Designing an antibody Fv against a plasmid stabilization protein

The target was a plasmid stabilization system protein from Cyanobacteriota. Its binding site spanned a helical surface and a neighbouring strand, mixing charged and hydrophobic side chains.

Target sequence: MVLRIFISPKATRDLDNISDYLAQNNPDVALRFFDTTRQTIAKLAQTPYLGSLYFSNNSQLEGLRKWKVKGFDKYLIFYLIENEQLIIIRILHVSRNIRKIFNQEN

Starting heavy and light chains: VH: EVKLVESGGGLVKLGGSLKLSCAASGFTFDFPFMSWVRQTPEKRLELVAAINGKGAITYYPDTVKGLFTISRDNAKNTLYLQMSRLKSEDTALYYCTRIVRLGGDFGYIEYWGQGTSVTVSS VL: DIVLTQSTSSLSASLGDRVTITCRASQDIINFLSWYQQRPDGTVKLLIYYAAFLQSGVPSRFSGSGSGTDYSLTITNLEQEDIATYFCQQSKSLLRSTFGGGTKLEIK

A model of the two together, with the target as the first chain:
């Protein structure tokens, strides 16, 4: 069963910001990142337990999982599975202080 | 309510130029991807230009690459299509479109304008 | 480019009928398919997104189904207002999206 996909406003902004950053160097890479991220999310909707659990101190994010963007190994998709929905919480570069991001107010 | 209103169409001679405008209201304009889709006299739909929210990424199919230019003025909530060296094949109804990317439903055209007609005559 | 084929270009049906319109993609588009209704006056409206999800404000007699390369739009209890041309669109590559050739629905 394919889960219904919900991409949060913050994750949408993450995708746009990364795509715009990549476009400064190579617009074709930015377009590929945007499309490949969408396609990776579609795969997760089919097989949602592929991602490994990510543990934080934020109780609102209990059960958070992470999975890399196909072809962009330094970018991670963070998501929850709730009520037969795939909920995309954030899309972040591995160099970011990810623990600080999730432990601060959402 | 979301509204997209195209203008600037009309009759233009072969080899001429035309600039289409799309006035947008009812949403935060600088966020969504926008596109121009044309419908030929044979009733075929064809994407001819697309642009992301900040305007950093544009796309054109080969049929119009180097001839059409999409742009947006986010301060004026307006999308543009500059068309150059127009050919008879460019005769079509041109729609302004907004691409929705929030929720689980991103990546589809949610809103279409009414269209503005372009006729290229010899 | 991904080619979308709507094998039926024209369809005639009676009020109250059930009709199915098909769209075949040249490669797996992983449910990135939408359906649009173009009315005779030229206005275009989204019906179905992500293969099967009904857009807000669209009657529940419209439904979408399919996966991979094969997709369909079903209209039940056909009404006079359903006279239109129906287009599929793939958005697997968002800024390089393509459309099917359309299926014109007429009420006899």
């Amino acid at each position: 069963m394919v889960l219904r996909i919900f991409i949060s406003p913050k994750a949408t902004r993450d995708l746009d910001n990364i795509s715009d950053y990549l476009a400064q160097n190579n617009p074709d890479v930015a377009l590929r990142f945007f499309d490949t991220t969408r396609q990776t999310i579609a795969k997760l909707a089919q097989t949602p337990y592929l991602g490994s659990l990510y543990f934080s101190n934020n109780s609102q994010l209990e059960g958070l999982r992470k999975w890399k963007v196909k072809g962009f190994d330094k970018y991670l998709i963070f998501y929850l599975i709730e009520n037969e929905q795939l909920i995309i919480i954030r899309i972040l570069h591995v160099s970011r202080n990810i623990r600080k991001i999730f432990n601060q107010e959402n | 309510e979301v509204k997209l209103v195209e203008s600037g169409g009309g009759l233009v001679k072969l080899g001429g130029s035309l600039k289409l405008s799309c006035a947008a209201s009812g949403f935060t304009f600088d966020f969504p991807f926008m596109s121009w889709v044309r419908q030929t006299p044979e009733k075929r739909l064809e994407l001819v230009a697309a642009i992301n929210g900040k305007g950093a990424i544009t796309y054109y199919p080969d049929t119009v690459k180097g001839l059409f230019t999409i742009s947006r003025d986010n301060a004026k909530n307006t999308l543009y299509l500059q068309m150059s060296r127009l050919k008879s094949e460019d005769t079509a109804l041109y729609y302004c479109t907004r691409i929705v990317r929030l929720g689980g439903d991103f990546g589809y055209i949610e809103y279409w304008g009414q269209g503005t007609s372009v006729t290229v005559s010899s | 480019d991904i080619v979308l084929t709507q094998s039926t270009s024209s369809l005639s049906a009676s009020l109250g009928d059930r009709v199915t319109i098909t769209c075949r993609a040249s490669q797996d588009i992983i449910n990135f398919l939408s359906w649009y209704q173009q009315r005779p006056d030229g206005t275009v409206k989204l019906l179905i997104y992500y293969a099967a999800f009904l857009q807000s404000g669209v009657p529940s007699r419209f439904s979408g189904s399919g996966s991979g390369t094969d997709y369909s739009l079903t209209i039940t209890n056909l009404e006079q207002e359903d006279i239109a041309t129906y287009f599929c669109q793939q958005s697997k590559s968002l800024l390089r999206s393509t459309f099917g050739g359309g299926t014109k629905l007429e009420i006899k």

Nothing here was made or tested, and all structures and outcomes were computed. Binder residues are labelled heavy or light, and numbering is sequential along each chain. Each mutant was built from and compared with the working design, the best so far.

The first mutant was heavy Ala56→Ile/light Leu94→Phe. The alanine had grazed target Asp20 and Ala23, while the leucine lay against Phe34 and Arg38. The modelled interface was plausibly as stable as before, and the starting design stayed. The isoleucine reached target Asp20, but the phenylalanine lost Phe34, perhaps an even trade.

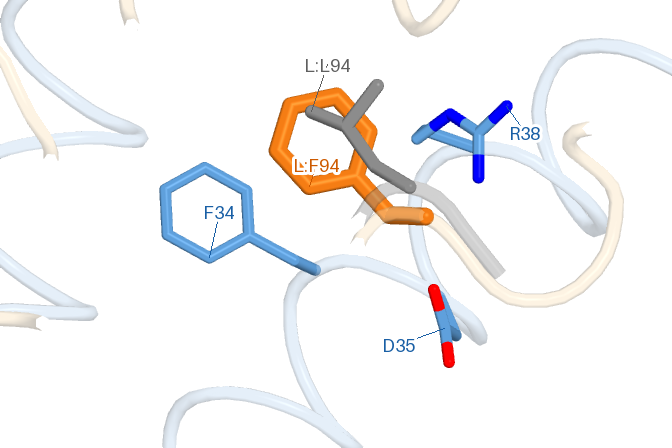
Light Leu94→Phe is shown with the old side chain gray, the new one orange, and target Phe34, Asp35 and Arg38 blue. In every panel, a dashed line is a polar contact in that particular model; the text goes by what most predictions agree on, which may be fewer bonds.

Heavy Phe33→Lys/light Leu94→Lys replaced two residues that touched target Phe34. Here the changes lowered predicted binding sharply. No reliable pose emerged, possibly because burying two charges beside an aromatic ring was too costly.

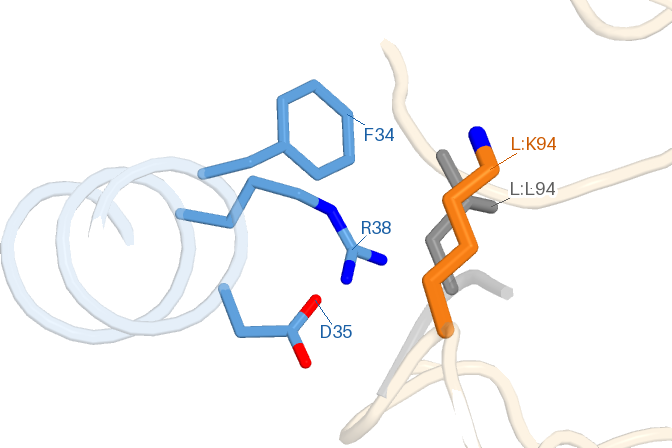
Light Leu94→Lys is shown with target Phe34, Asp35 and Arg38.

In heavy Gly104→Tyr/light Phe32→Asp, the glycine had skimmed the target strand, and the phenylalanine had covered target Arg38, Gln39 and Ala42. When these changes entered the working design, predicted binding declined steeply. The binder could not be placed with confidence; crowding at the strand or lost helix packing could have been responsible.

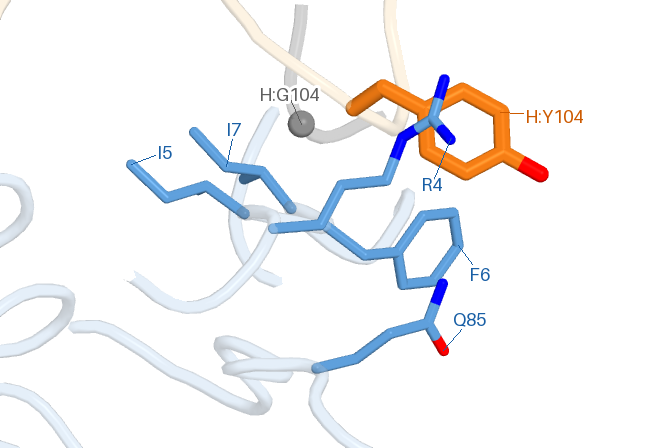
Heavy Gly104→Tyr appears beside target Arg4, Ile5, Phe6 and Ile7.

Heavy Gly107→Glu/light Leu95→His altered a glycine just brushing target Arg38 and a leucine resting on Leu31. Computed binding was about the same. The glutamate paired with target Arg38 and touched Phe34, and the histidine kept Leu31, but losses elsewhere, including a hydrogen bond to target Asp35, may have cancelled the gain.

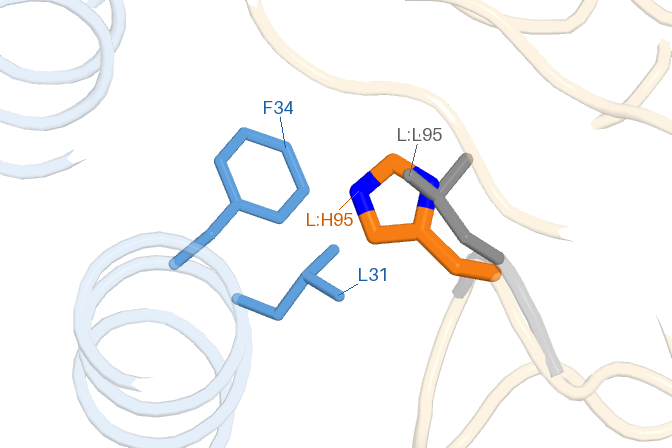
Light Leu95→His appears with target Leu31 and Phe34.

Next came heavy Arg101→Asn/light Lys92→Asp. The arginine had formed a salt bridge with target Asp16, and the lysine's backbone had bonded to Arg38 and Gln39. Afterwards, the binder was predicted to bind far more loosely. The asparagine found no lasting partner and the aspartate bonded only to target Gln39, making the lost salt bridge a plausible cause.

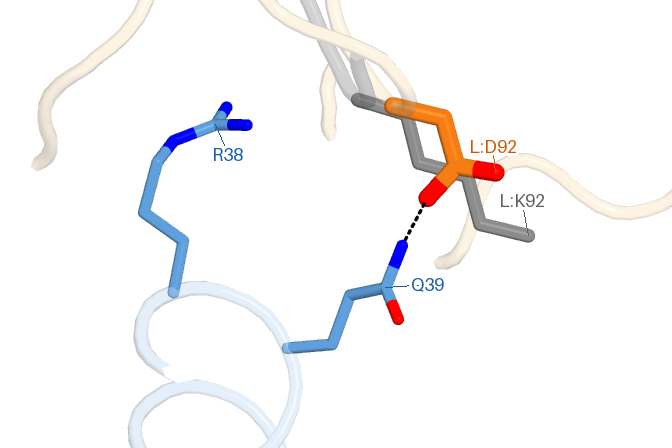
Light Lys92→Asp is drawn with target Arg38 and Gln39.

Heavy Gly104→Ala/heavy Phe106→Asn changed the strand-side glycine and a ring contacting target Ile7 and Arg38. The modelled interface was plausibly much less stable. No dependable pose was found, though the third heavy loop may have missed glycine's flexibility or the nonpolar ring.

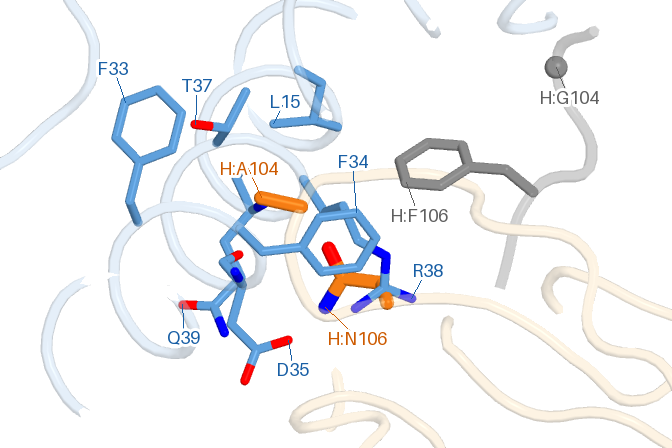
Heavy Gly104→Ala/heavy Phe106→Asn is overlaid on the earlier pose, near target Phe34, Asp35 and Arg38.

Heavy Phe106→Met/light Leu95→Ile replaced that same ring and the leucine on target Leu31. Here the changes kept predicted binding roughly steady. The methionine met target Ile5 and bonded to Arg38 through its backbone, while the isoleucine retained Leu31. Both positions seemed to accept another hydrophobic shape.

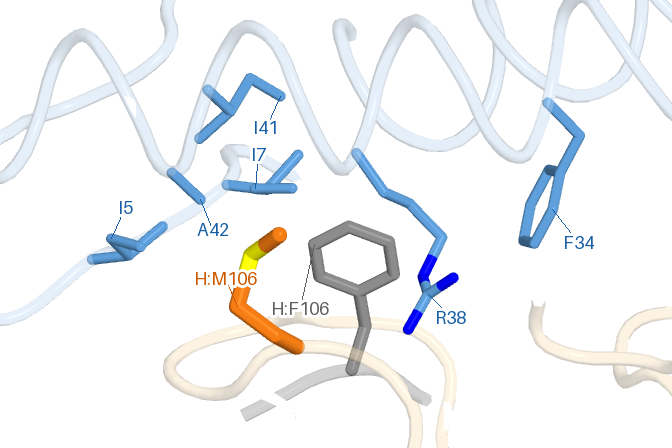
Heavy Phe106→Met is shown among target Ile5, Ile7, Phe34 and Arg38.

Light Phe32→Lys/light Phe53→Asp exchanged one ring lying over target Arg38, Gln39 and Ala42, and another against Arg4. When the pair was introduced, predicted binding declined greatly, leaving no trustworthy pose. Both charges tried at light 32 had now accompanied large losses, suggesting a need for nonpolar packing, though neither was tried alone.

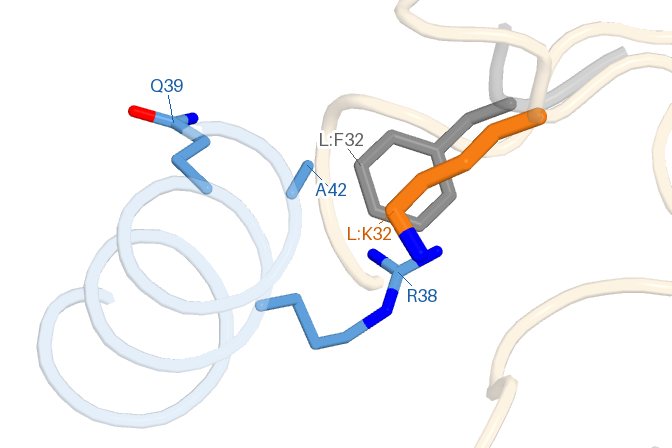
Light Phe32→Lys is shown with target Arg38, Gln39 and Ala42.

In light Phe53→His/light Ser93→Gly, the ring had touched target Arg4 and the serine had hydrogen-bonded to Asp35. Expected binding was essentially the same. The histidine kept the packing and added a hydrogen bond to target Arg4, while the serine's bond vanished, so that bond was probably dispensable or compensated.

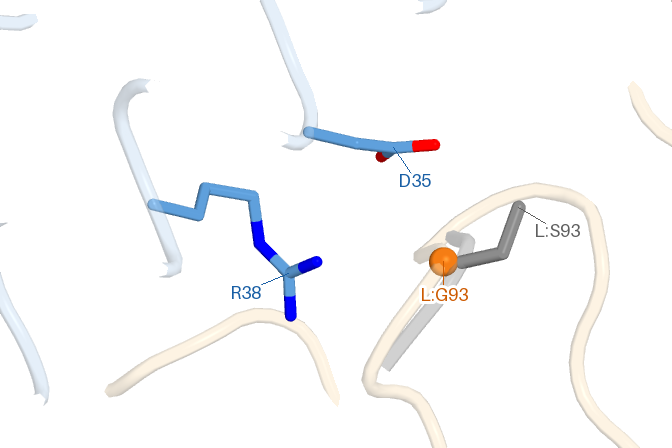
Light Ser93→Gly appears beside target Asp35 and Arg38.

Heavy Gly103→Asn/light Phe53→Asn changed a glycine bonded backbone to backbone with target Ile7, along with the ring on Arg4. The binder was then predicted to bind tighter, and this became the working design. Light Asn53 hydrogen-bonded to target Arg4, but heavy Asn103 only grazed the strand. These contacts did not explain the gain.

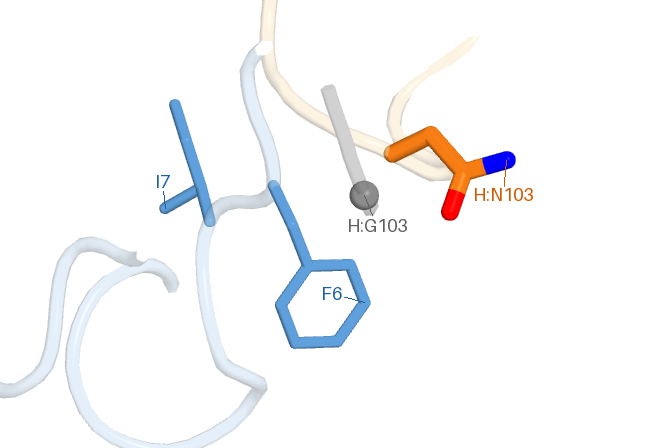
Heavy Gly103→Asn is drawn with target Phe6 and Ile7.

Heavy Phe31→Ile/light Asn53→His replaced a ring on target Thr12 and the new partner of Arg4. The computed interface was plausibly as stable as before. The isoleucine made no persistent contact, while the histidine both bonded to and leaned on target Arg4. The ring at heavy 31 apparently mattered little.

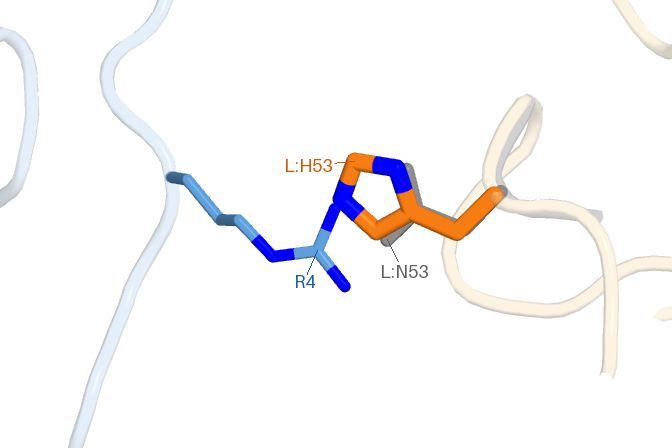
Light Asn53→His is drawn with target Arg4.

In heavy Lys54→Arg/light Lys92→Tyr, the first lysine had paired with target Asp20, and the second had contacted Arg38 and Gln39. Here the changes raised predicted binding, and both were carried forward. The arginine kept the salt bridge and reached target Asn17, while the tyrosine added a hydrogen bond to Gln39. Either addition could have helped.

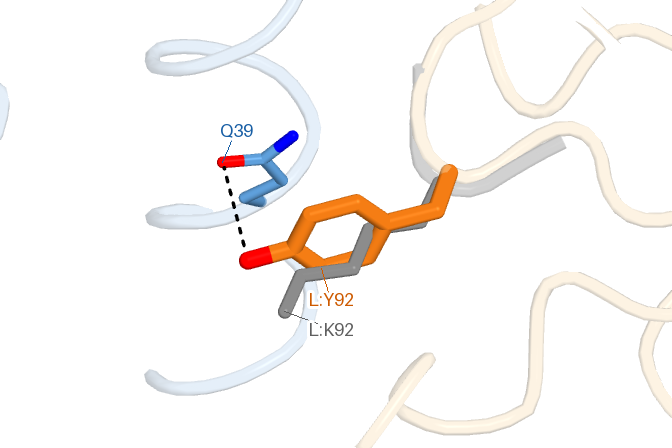
Light Lys92→Tyr is shown beside target Gln39.

Heavy Phe106→Glu/light Arg96→Met followed. By now the phenylalanine touched target Ile5 and bonded to Arg38 through its backbone; the arginine touched Leu31 and paired with Asp35. When the changes entered the working design, predicted binding declined. The glutamate made only glancing contacts and the methionine kept just target Leu31, so lost packing and the lost salt bridge were both suspects.

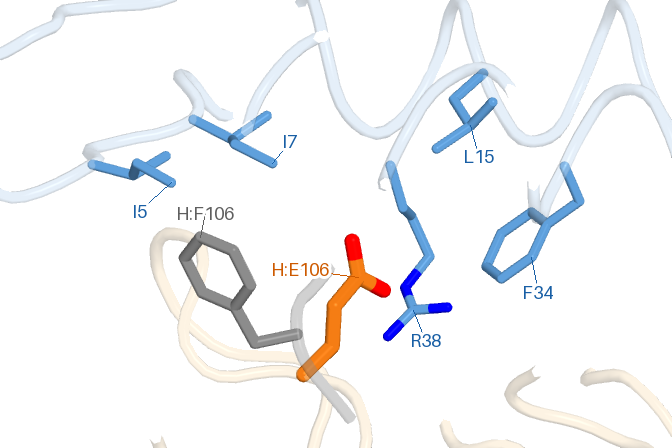
Heavy Phe106→Glu appears among target Ile5, Ile7, Leu15, Phe34 and Arg38.

Heavy Phe106→Pro/light Ile30→Leu changed that phenylalanine and an isoleucine lying along target Gln39, Ala42 and Lys43. Predicted binding was stronger, and this became the working design. The leucine kept those contacts, the proline met target Phe34, and heavy Asn103 gained the backbone bond to target Ile7. Proline restricts the backbone and may have settled the loop, although its effect was not isolated.

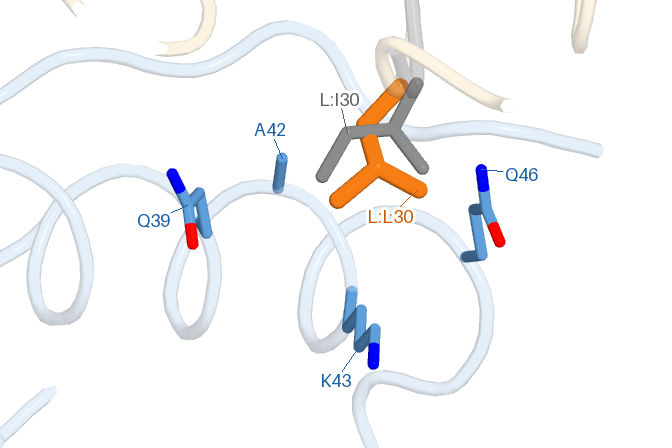
Light Ile30→Leu appears with target Gln39, Ala42, Lys43 and Gln46.

In heavy Phe31→Leu/light Tyr92→Asp, the phenylalanine no longer had a regular partner, while the tyrosine rested on target Gln39. Afterwards, the binder was expected to bind more loosely. The leucine stayed unengaged, and the aspartate added a hydrogen bond to target Gln39. The contacts left the loss unexplained, though stripping water from a carboxylate can be costly.

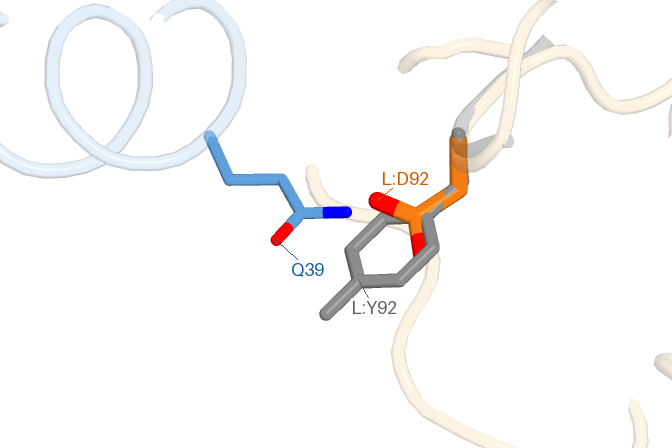
Light Tyr92→Asp is drawn beside target Gln39.

Heavy Ile57→Met/light Ser91→Gly altered an isoleucine on target Ser19, Ala23, Ala30 and Leu31, and a serine bonded to Arg38. The modelled interface was plausibly as stable as before. The methionine traded target Ala23 for Phe34, and the glycine preserved the bond, presumably because it required only backbone atoms.

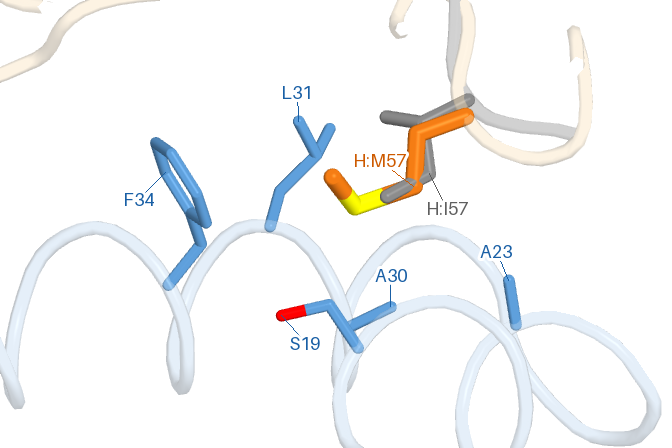
Heavy Ile57→Met is shown among target Ser19, Ala23, Ala30, Leu31 and Phe34.

Light Phe32→Met/light Tyr92→Phe replaced one ring on target Arg38 and Ala42 and another on Gln39. Here the changes kept computed binding about steady. The methionine covered all three target residues and the phenylalanine retained Gln39, suggesting that light 32 needed no ring and light 92 no hydroxyl.

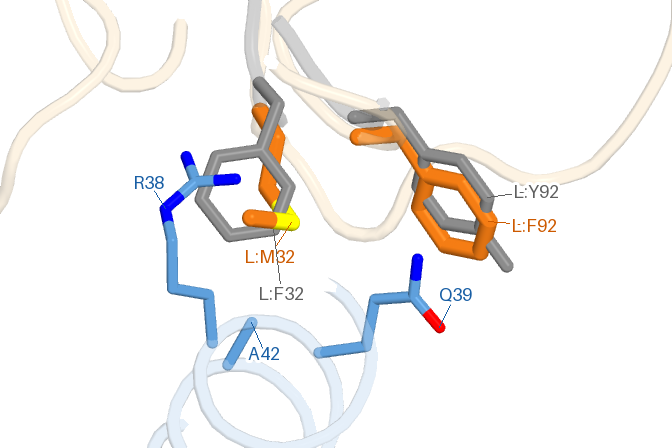
Light Phe32→Met/light Tyr92→Phe appears with target Arg38, Gln39 and Ala42.

Heavy Arg54→Leu/light Tyr92→Gly changed the salt-bridge partner of target Asp20 and the ring against Gln39. When these were introduced, predicted binding declined. The leucine touched target Asp20 without balancing its charge, and the glycine kept only the backbone bond to Gln39. Either loss might have accounted for the decline.

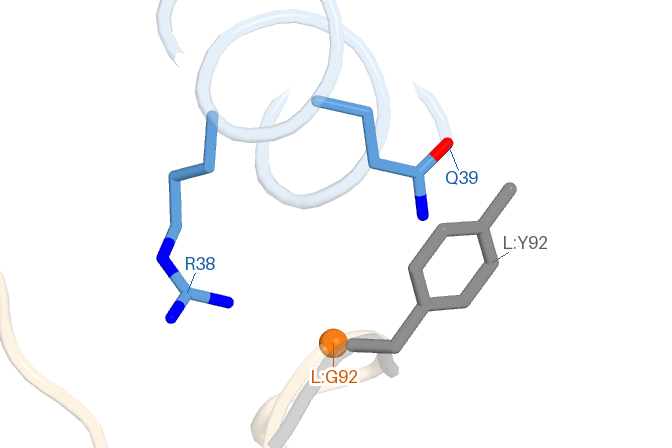
Light Tyr92→Gly is shown with target Arg38 and Gln39.

The best design overall carried heavy Lys54→Arg/Gly103→Asn/Phe106→Pro and light Ile30→Leu/Phe53→Asn/Lys92→Tyr. Its interface was confidently modelled, and its predicted binding was far stronger than at the start.

Final sequences: VH: EVKLVESGGGLVKLGGSLKLSCAASGFTFDFPFMSWVRQTPEKRLELVAAINGRGAITYYPDTVKGLFTISRDNAKNTLYLQMSRLKSEDTALYYCTRIVRLNGDPGYIEYWGQGTSVTVSS VL: DIVLTQSTSSLSASLGDRVTITCRASQDILNFLSWYQQRPDGTVKLLIYYAANLQSGVPSRFSGSGSGTDYSLTITNLEQEDIATYFCQQSYSLLRSTFGGGTKLEIK

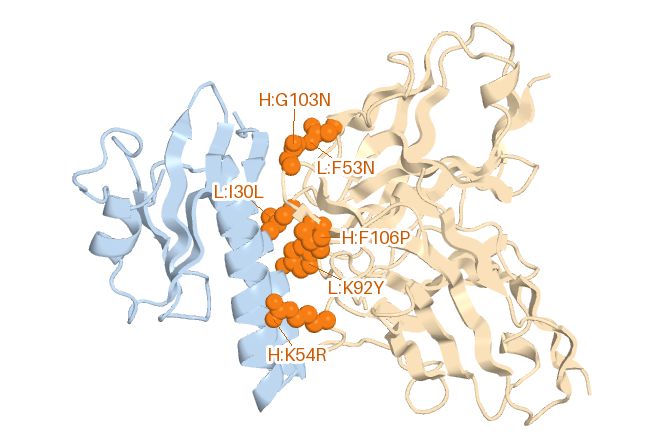
The final complex shows the target in pale blue and the binder in pale orange, with changed side chains as orange spheres.

The predictions favored hydrophobic cover for the target helices: heavy 33 and light 94 on target Phe34, heavy 57 near target Leu31, and light 30 and 32 around target Ala42. They favored positive partners for the target's acids, with heavy Arg101 at Asp16, heavy Arg54 at Asp20 and light Arg96 at Asp35. An aromatic residue suited light 92, a nonpolar one such as proline suited heavy 106, and neutral asparagine or histidine suited light 53. Backbone hydrogen bonds to target Ile7, Asp35, Arg38 and Gln39 completed the interface.

The predictions disfavored designs that removed those salt bridges, placed charges at heavy 33, light 32 or light 94, made heavy 106 polar, enlarged heavy Gly104, or put aspartate or glycine at light 92. Because every mutant carried two changes, each single-position preference remained an inference.